# Reshaping a nanobody against an actinomycete ATP-binding protein

The target was an ATP-binding protein from Actinomycetes, possibly a single domain of it. The binding site spanned several strands and their adjoining loops.

Target sequence: MRASAAYDGSESIGEARAVASDFLARVHAESGAAVGPDLGLVLPLVVSELVTNVRKYAPGPYMLELELVHDGLEVSVWDSDPALPAVREHDPTRIGGHGLEIVTAVATSLRMRRESVGKRLTATLPLR

Starting nanobody (VHH), numbered sequentially along the chain: QVQLQESGGGLVQPGGSLRLSCAASGSTSNILMQGWYRQPPGKQREWVATIQRDGRPRYADSVKGRFAISRDNAKNTVYLQMNDLKPEDTAVYYCNAMERSRWSWGQGTQVTVSS

Structure prediction before any mutation:
Amino acid sequence: MRASAAYDGSESIGEARAVASDFLARVHAESGAAVGPDLGLVLPLVVSELVTNVRKYAPGPYMLELELVHDGLEVSVWDSDPALPAVREHDPTRIGGHGLEIVTAVATSLRMRRESVGKRLTATLPLR
Amino acid sequence: QVQLQESGGGLVQPGGSLRLSCAASGSTSNILMQGWYRQPPGKQREWVATIQRDGRPRYADSVKGRFAISRDNAKNTVYLQMNDLKPEDTAVYYCNAMERSRWSWGQGTQVTVSS
């Protein structure tokens, strides 16, 4: 199960939160009672923090992707910024110390990878 | 799947103008937005301009006021009008299309700004 949206950077963060809310409703409907009670609060928060980070540090368009995986729910933001100073660091909290501390506190993992174009930040959230 | 073909590149003097074209074919109804990127010599590809389905443009700061992106829906073609060109604009220019979970790219067209 997957959802995605593309943004040029002018949209409100509320549009990204709406995609997250719709995705979670689909997960709940198909997974039944497998979804934990806190995910309704945590998922929109994580989406907001990741999107805010991209808008602040990576001018240009970006994609939001949500995917149900074996180990939880993956939330990814894929930007088009060639500058990736944080990717070369061994301190991932440094790259997002402005807002990503909340993500690292609630996610089981937060990964950053350089892509052929831009970079991708992926947070994995527990379903329960 | 979308296929993209750029054209219109070439050699131009500083202060000159060029218009790039990007023809889209294939499953074009799936395109969410289109844009232009460029790769200067020895550097990574960078964003230049984007146009949404409704025609709203956005530009990188380095090209605002000099470049204009537009689209002809009847021809499925996106244009980049480049005015007041500078040597720093020398790059391979790539058009792109954003679909759900996919970025599609053309092969690129060379723009060289040199006296």
């Amino acid at each position: 199960m997957r959802a995605s949206a593309a943004y040029d950077g002018s949209e409100s963060i509320g549009e990204a939160r709406a995609v997250a809310s719709d995705f979670l409703a689909r997960v709940h409907a198909e997974s039944g009672a497998a979804v934990g009670p806190d995910l309704g609060l945590v998922l929109p928060l994580v989406v907001s923090e990741l999107v805010t980070n991209v808008r602040k540090y990576a001018p240009g368009p970006y994609m939001l992707e949500l995917e149900l995986v074996h180990d939880g729910l993956e939330v990814s933001v894929w930007d088009s910024d060639p500058a990736l100073p944080a990717v070369r660091e061994h301190d991932p909290t440094r790259i997002g110390g402005h807002g990503l501390e909340i993500v690292t506190a609630v996610a089981t993992s937060l990964r950053m990878r350089r892509e052929s174009v831009g970079k991708r930040l992926t947070a994995t959230l527990p379903l329960r | 799947q979308v296929q993209l073909q750029e054209s219109g590149g070439g050699l131009v003097q500083p202060g000159g103008s060029l218009r790039l074209s990007c023809a889209a074919s294939g499953s074009t109804s799936n395109i969410l937005m289109q844009g232009w990127y460029r790769q200067p010599p020895g550097k990574q590809r960078e964003w230049v301009a984007t146009i949404q389905r409704d025609g709203r443009p956005r530009y990188a700061d380095s090209v605002k006021g000099r470049f204009a992106i537009s689209r002809d829906n009847a021809k499925n073609t996106v244009y980049l009008q480049m005015n007041d060109l500078k040597p720093e604009d020398t790059a391979v220019y790539y058009c792109n299309a954003m679909e759900r979970s996919r970025w599609s790219w053309g092969q690129g067209t060379q723009v060289t700004v040199s006296s």

On the target, A6, P61, M63 and W78 offered nonpolar surface, while a loop carried acidic D8 and E11. The binder's first recognition loop, CDR1, lay against target A6 to D8, CDR2 met the acidic loop, and CDR3 covered target P61, M63 and W78.

All structures and binding outcomes here were computed predictions, not measurements. Each variant was built from and compared with the baseline, the best design up to that point.

## M33V + M98V

With M33V + M98V, the modeled complex seemed far more loosely bound. Binder M33 had rested against target A6, Y7 and D8, and binder M98 against target A6, P61 and M63. The variant could not be placed reliably. Short, branched valine may have lacked methionine's reach at either position. The starting design remained the baseline.

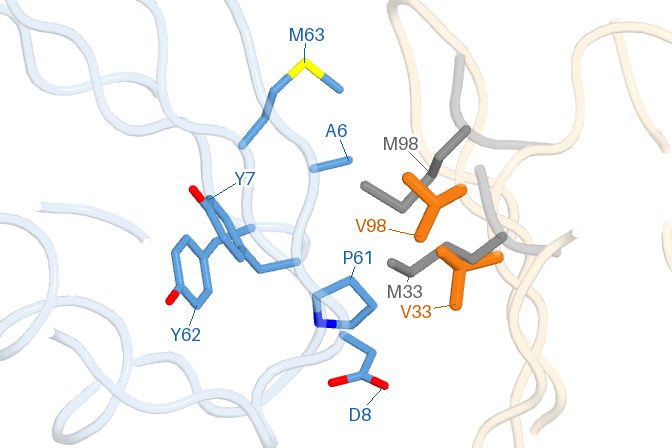
M33V and M98V near target A6, Y7, D8, P61 and M63, with old side chains gray, new ones orange and target residues blue. Each close-up shows one of several predicted models, with close polar atoms joined by dashes; only those that persist from model to model count as bonds in the text.

## R58K + W103M

With R58K + W103M, predicted binding went up. Like arginine, binder K58 hydrogen-bonded to the backbone of target D8, though it no longer lay against G9. Binder W103 had contacted target P61, W78 and S80, whereas methionine met M63 and W78. Binder S101 lost its hydrogen bond to target E65. Flexible methionine may have suited the nonpolar patch, but neither replacement was tested alone. Both entered the baseline.

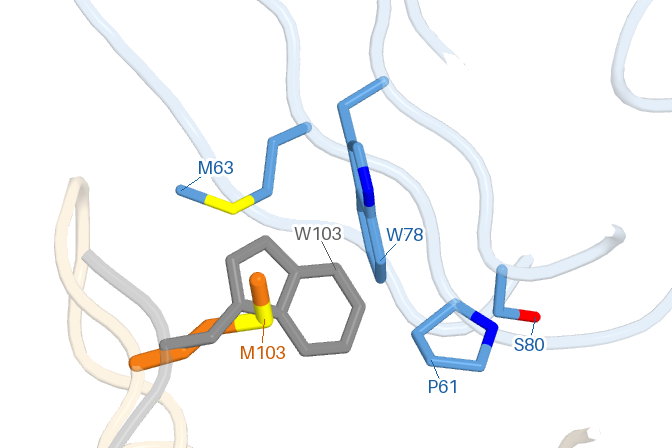
W103M beside target P61, M63, W78 and S80.

## Q52K + M103L

When Q52K + M103L was modeled, the complex was destabilized. Binder position 52 traded a hydrogen bond to target D8 for salt bridges with D8 and E11, while binder L103 kept methionine's partners, target M63 and W78. These contacts did not explain the decline, a reminder that new charge pairs need not improve a design. Neither replacement was kept.

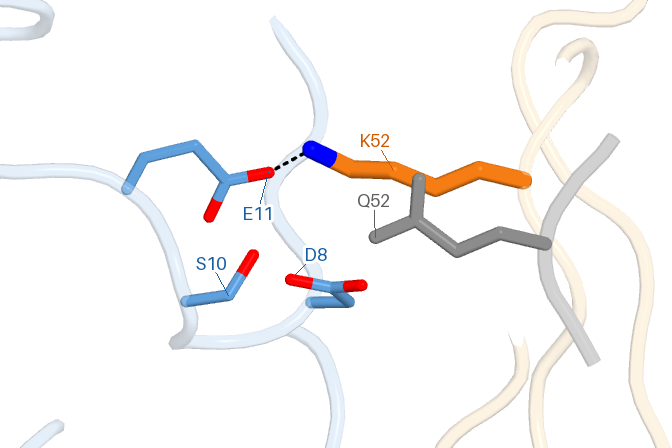
Q52K beside target D8, S10 and E11.

## K58H + M103V

Following K58H + M103V, the binder was predicted to bind far more weakly, and no dependable arrangement emerged. Histidine may have failed to reach the backbone of target D8 as lysine had, or valine may have been too short to span target M63 and W78. The baseline stood.

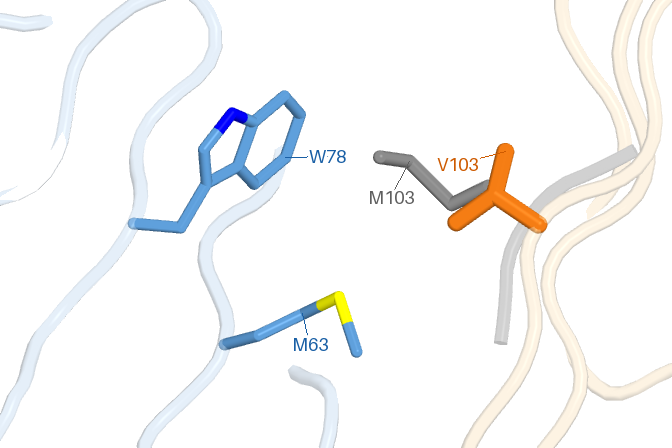
M103V, overlaid on the earlier design's pose, near target M63 and W78.

## K58D + S101T

Computational assessment of K58D + S101T placed it far below the baseline, and it was discarded. Its position on the target was uncertain. Binder K58 had bonded to the backbone of target D8, so aspartate plausibly brought like charges together. Binder S101 had only grazed target S4, M63 and E65, but threonine could also have contributed.

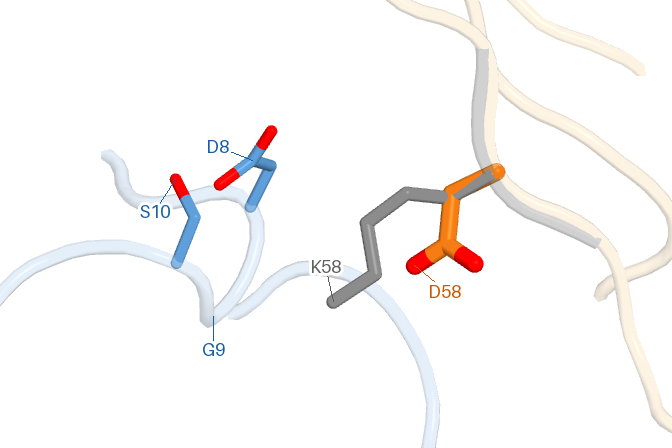
K58D, overlaid on the earlier design's pose, near target D8, G9 and S10.

## L32F + S101R

Introduced into the binder, L32F + S101R severely compromised the predicted affinity. Binder L32 had merely brushed target A6, and binder S101 was just as lightly engaged. The variant had no trustworthy placement, perhaps because one or both larger side chains lacked room: a light contact does not guarantee spare space. The baseline was unchanged.

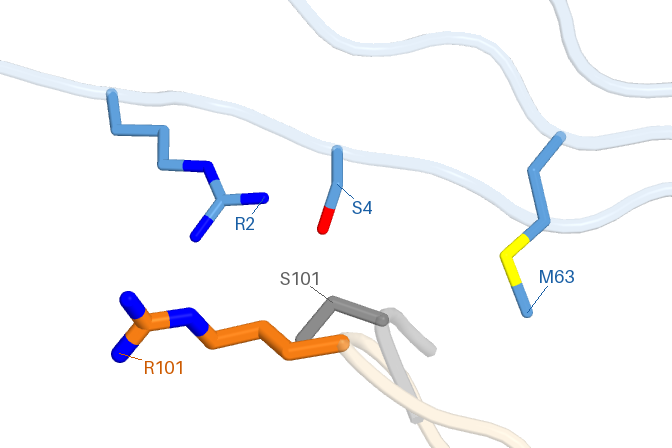
S101R beside target R2, S4 and M63.

## K58H + R102N

With K58H + R102N, the computed complex seemed much more loosely bound, and the pair was dropped. No reliable geometry was obtained. Binder R102 had only skimmed target M63, whereas binder K58 had bonded to target D8. Both variants containing K58H fared badly, casting suspicion on histidine without isolating it.

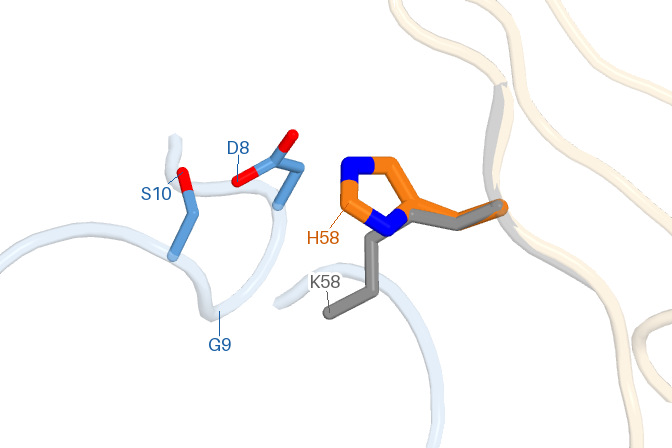
K58H, overlaid on the earlier design's pose, near target D8, G9 and S10.

## M98W + S101N

For M98W + S101N, expected binding went down. Binder W98 retained methionine's contacts with target P61 and M63 but exchanged W78 for Y62, and binder N101 reached target R2. Elsewhere, binder M33 gained target P61, and binder Y37 switched from packing to hydrogen bonding with target S80. The bulky ring may have nudged the interface into a poorer fit, although asparagine's share was unknown. The baseline stayed.

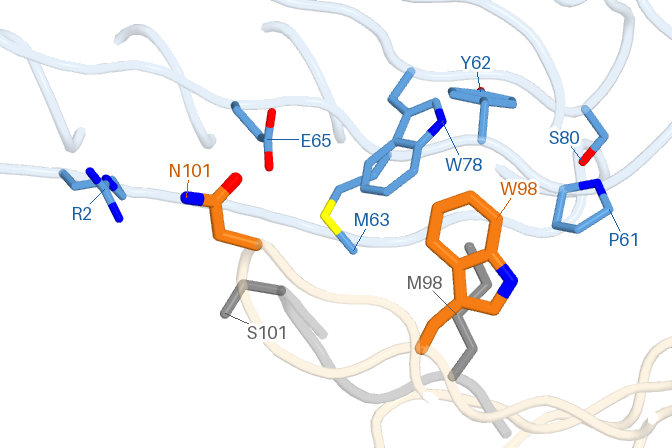
M98W and S101N among target R2, P61, Y62, M63 and W78.

## R53T + R100P

When R53T + R100P was modeled, the complex was stabilized. Binder position 53 had no persistent target contact before or after. Binder R100 had lightly touched target S4, A5, A6 and M63, and proline similarly grazed S4 and E65.

The clearer changes lay elsewhere. Binder L32 settled against target A6, binder T50 met target P61, and binder S101 hydrogen-bonded to target R2, while binder Y37 lost its packing against target S80. Proline restricts the backbone and may have shaped CDR3 favorably, though an indirect effect of threonine remained possible. Both were carried forward.

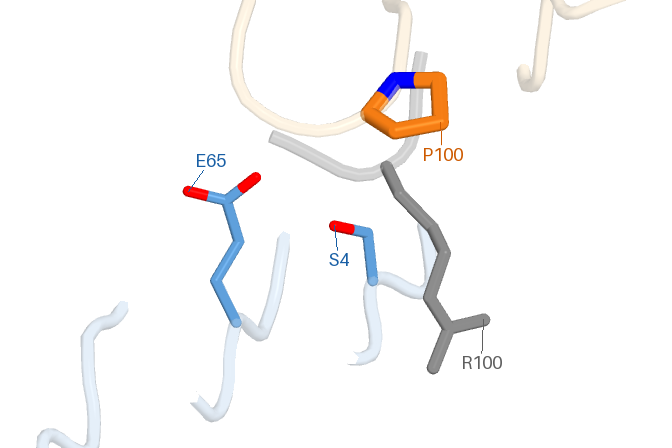
R100P near target S4 and E65, with the old binder overlaid on the new pose.

## Q52K + S101G

Following Q52K + S101G, the binder was predicted to bind about as strongly as before. Binder K52 replaced hydrogen bonds to target D8 and E11 with a salt bridge to E11. Binder G101 lost serine's side-chain bonds to target R2 and E65 but kept the backbone bond to E65. Binder Y37 gained a hydrogen bond to target S80, while packing against target P59 and W78 diminished. Gains and losses may have balanced, and the baseline was retained.

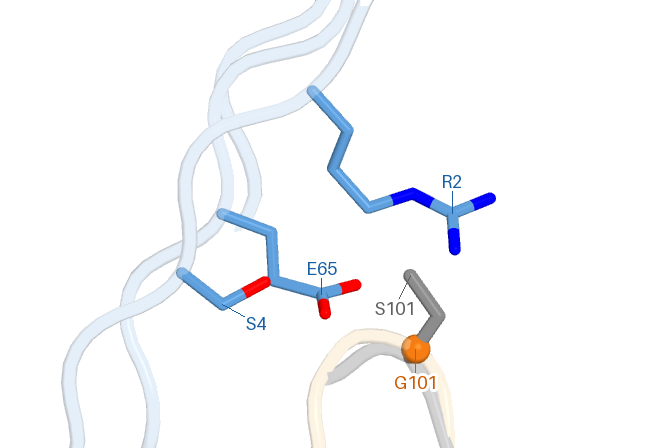
S101G beside target R2, S4 and E65.

## L32K + D54S

Modeling of L32K + D54S against the target placed it above the baseline. Binder K32 preserved leucine's packing against target A6 and added a hydrogen bond to its backbone, a double role suited to lysine's hydrocarbon stem and polar tip. Binder position 54 made no lasting target contact in either form.

The backbone of binder P100 now hydrogen-bonded to target S4 and the backbone of A5, and binder Y37 regained target S80. Binder K58 lost its hydrogen bond to target D8, and binder S101 let go of target R2. Better anchoring along the target's first strand may have outweighed those losses, though credit belonged to the pair. Both joined the baseline.

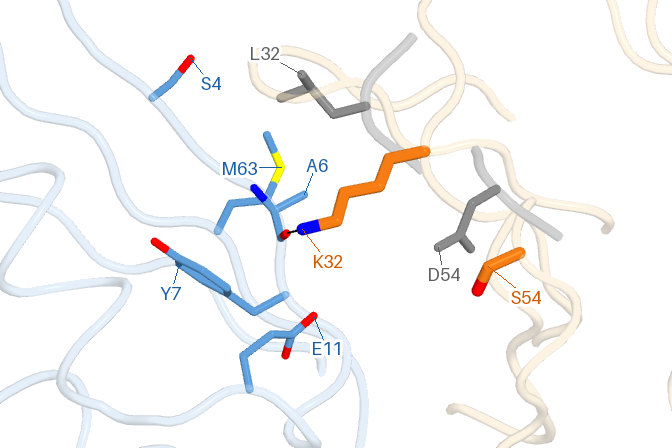
L32K and D54S with target S4, A6, Y7, E11 and M63.

## T50D + R56Y

Introduced together, T50D + R56Y greatly reduced the computed affinity. Binder T50 had rested on target P61, while binder R56 had formed salt bridges with target D8 and E11 and a hydrogen bond to S10. The variant found no convincing placement. Burying aspartate against proline could have been costly, and tyrosine removed a complementary charge while adding a rigid ring. Both were rejected.

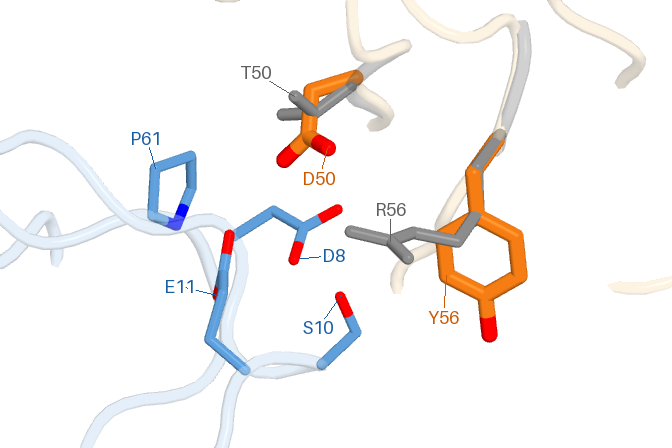
T50D and R56Y, overlaid on the earlier design's pose, near target D8, S10, E11 and P61.

## K32Y + M98I

With K32Y + M98I, the predicted complex seemed far more loosely bound. Binder Y32 lay against target A5 and A6 without lysine's hydrogen bond, and binder I98 kept target P61 but lost M63. Binder P100 also lost its bonds to target S4 and A5. New hydrogen bonds from binder Y37 and S101 to target S80 and E65, respectively, apparently could not compensate. The baseline held.

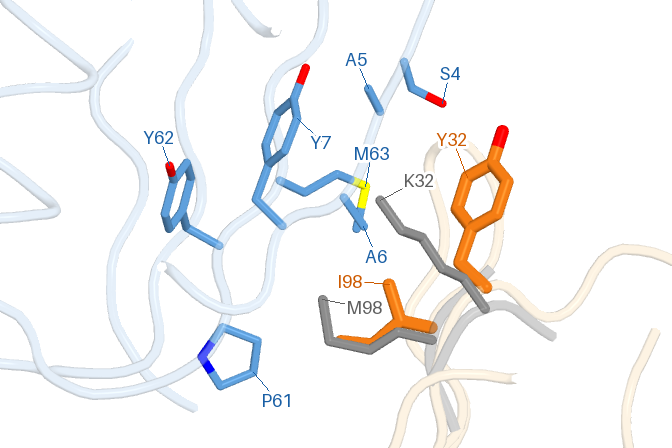
K32Y and M98I among target S4, A5, A6, P61 and M63.

## M33L + R56V

For M33L + R56V, predicted binding stayed about the same. Binder L33 kept target Y7 and D8 but lost A6. Binder V56 gave up arginine's contacts with the acidic loop, while binder Q52 moved a hydrogen bond from target E11 to S10. The salt bridges thus seemed dispensable here, suggesting that their loss alone did not explain T50D + R56Y. The pair was not adopted.

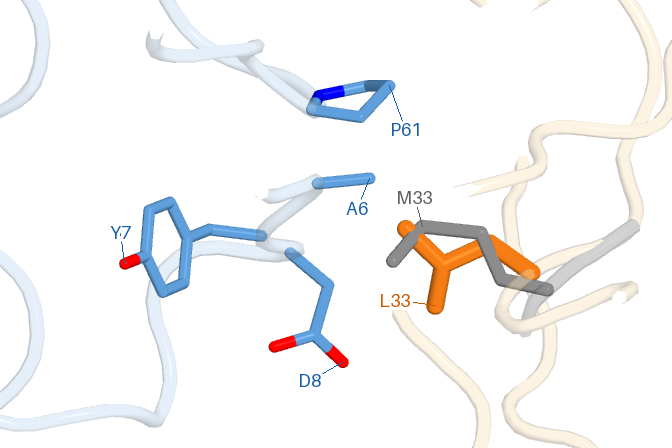
M33L beside target A6, Y7, D8 and P61.

## K32W + R56N

When K32W + R56N was modeled, the complex was strongly destabilized. Binder W32 only brushed target A6, losing lysine's bond to its backbone, and binder N56 left faint contacts with target D8 and S10 in place of the salt bridges. Since a variant lacking binder R56 had been tolerated, tryptophan was the likelier cause, though this was not isolated. Neither replacement was kept.

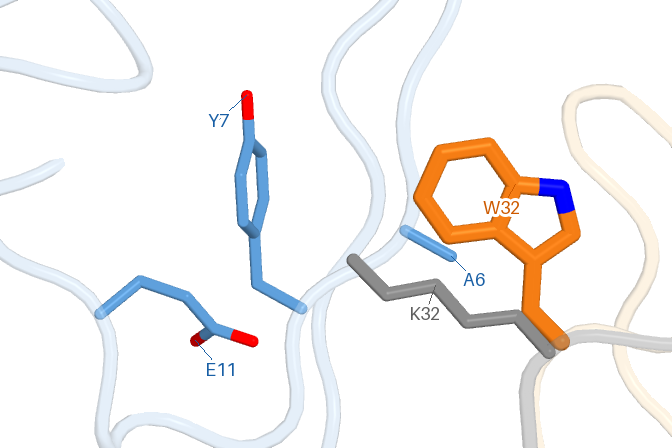
K32W beside target A6, Y7 and E11.

## The resulting design

The best design carried L32K + R53T + D54S + R58K + R100P + W103M. It was predicted to bind far better than the starting nanobody, with a confidently modeled interface.

Final sequence: QVQLQESGGGLVQPGGSLRLSCAASGSTSNIKMQGWYRQPPGKQREWVATIQTSGRPKYADSVKGRFAISRDNAKNTVYLQMNDLKPEDTAVYYCNAMEPSRMSWGQGTQVTVSS

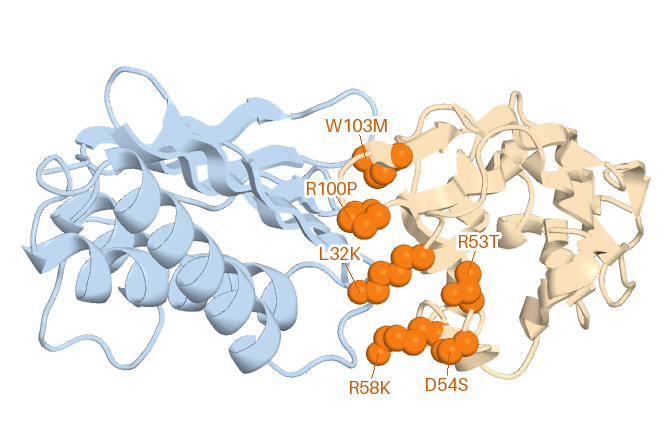
The whole final complex, with the target pale blue, the binder pale orange and side chains that differ from the start as orange spheres.

## What this target wanted from a binder

Along target S4 to A6, the predictions favored hydrogen bonds involving the backbone, supplied by binder K32 and P100. For nonpolar packing they favored flexible methionines: binder M33 on target A6 and Y7, binder M98 on target P61 and M63, and binder M103 on target W78. Leucine was tolerated at binder position 33.

At the target's acidic loop, the favored design presented polar Q52 and positive R56 and K58, although extra salt bridges brought no dependable gain. Small, neutral binder T50 sat against target P61. Binder framework residues Y37, Q44, R45, W47 and W105 completed the interface against target P59 to P61, S80, P82 and V117.

The predictions disfavored variants with aromatic rings at binder position 32, valine, isoleucine or tryptophan at 98, branched side chains at 103, histidine at 58, or aspartate at 50 or 58. Because replacements always came in pairs, each of these preferences remained an inference.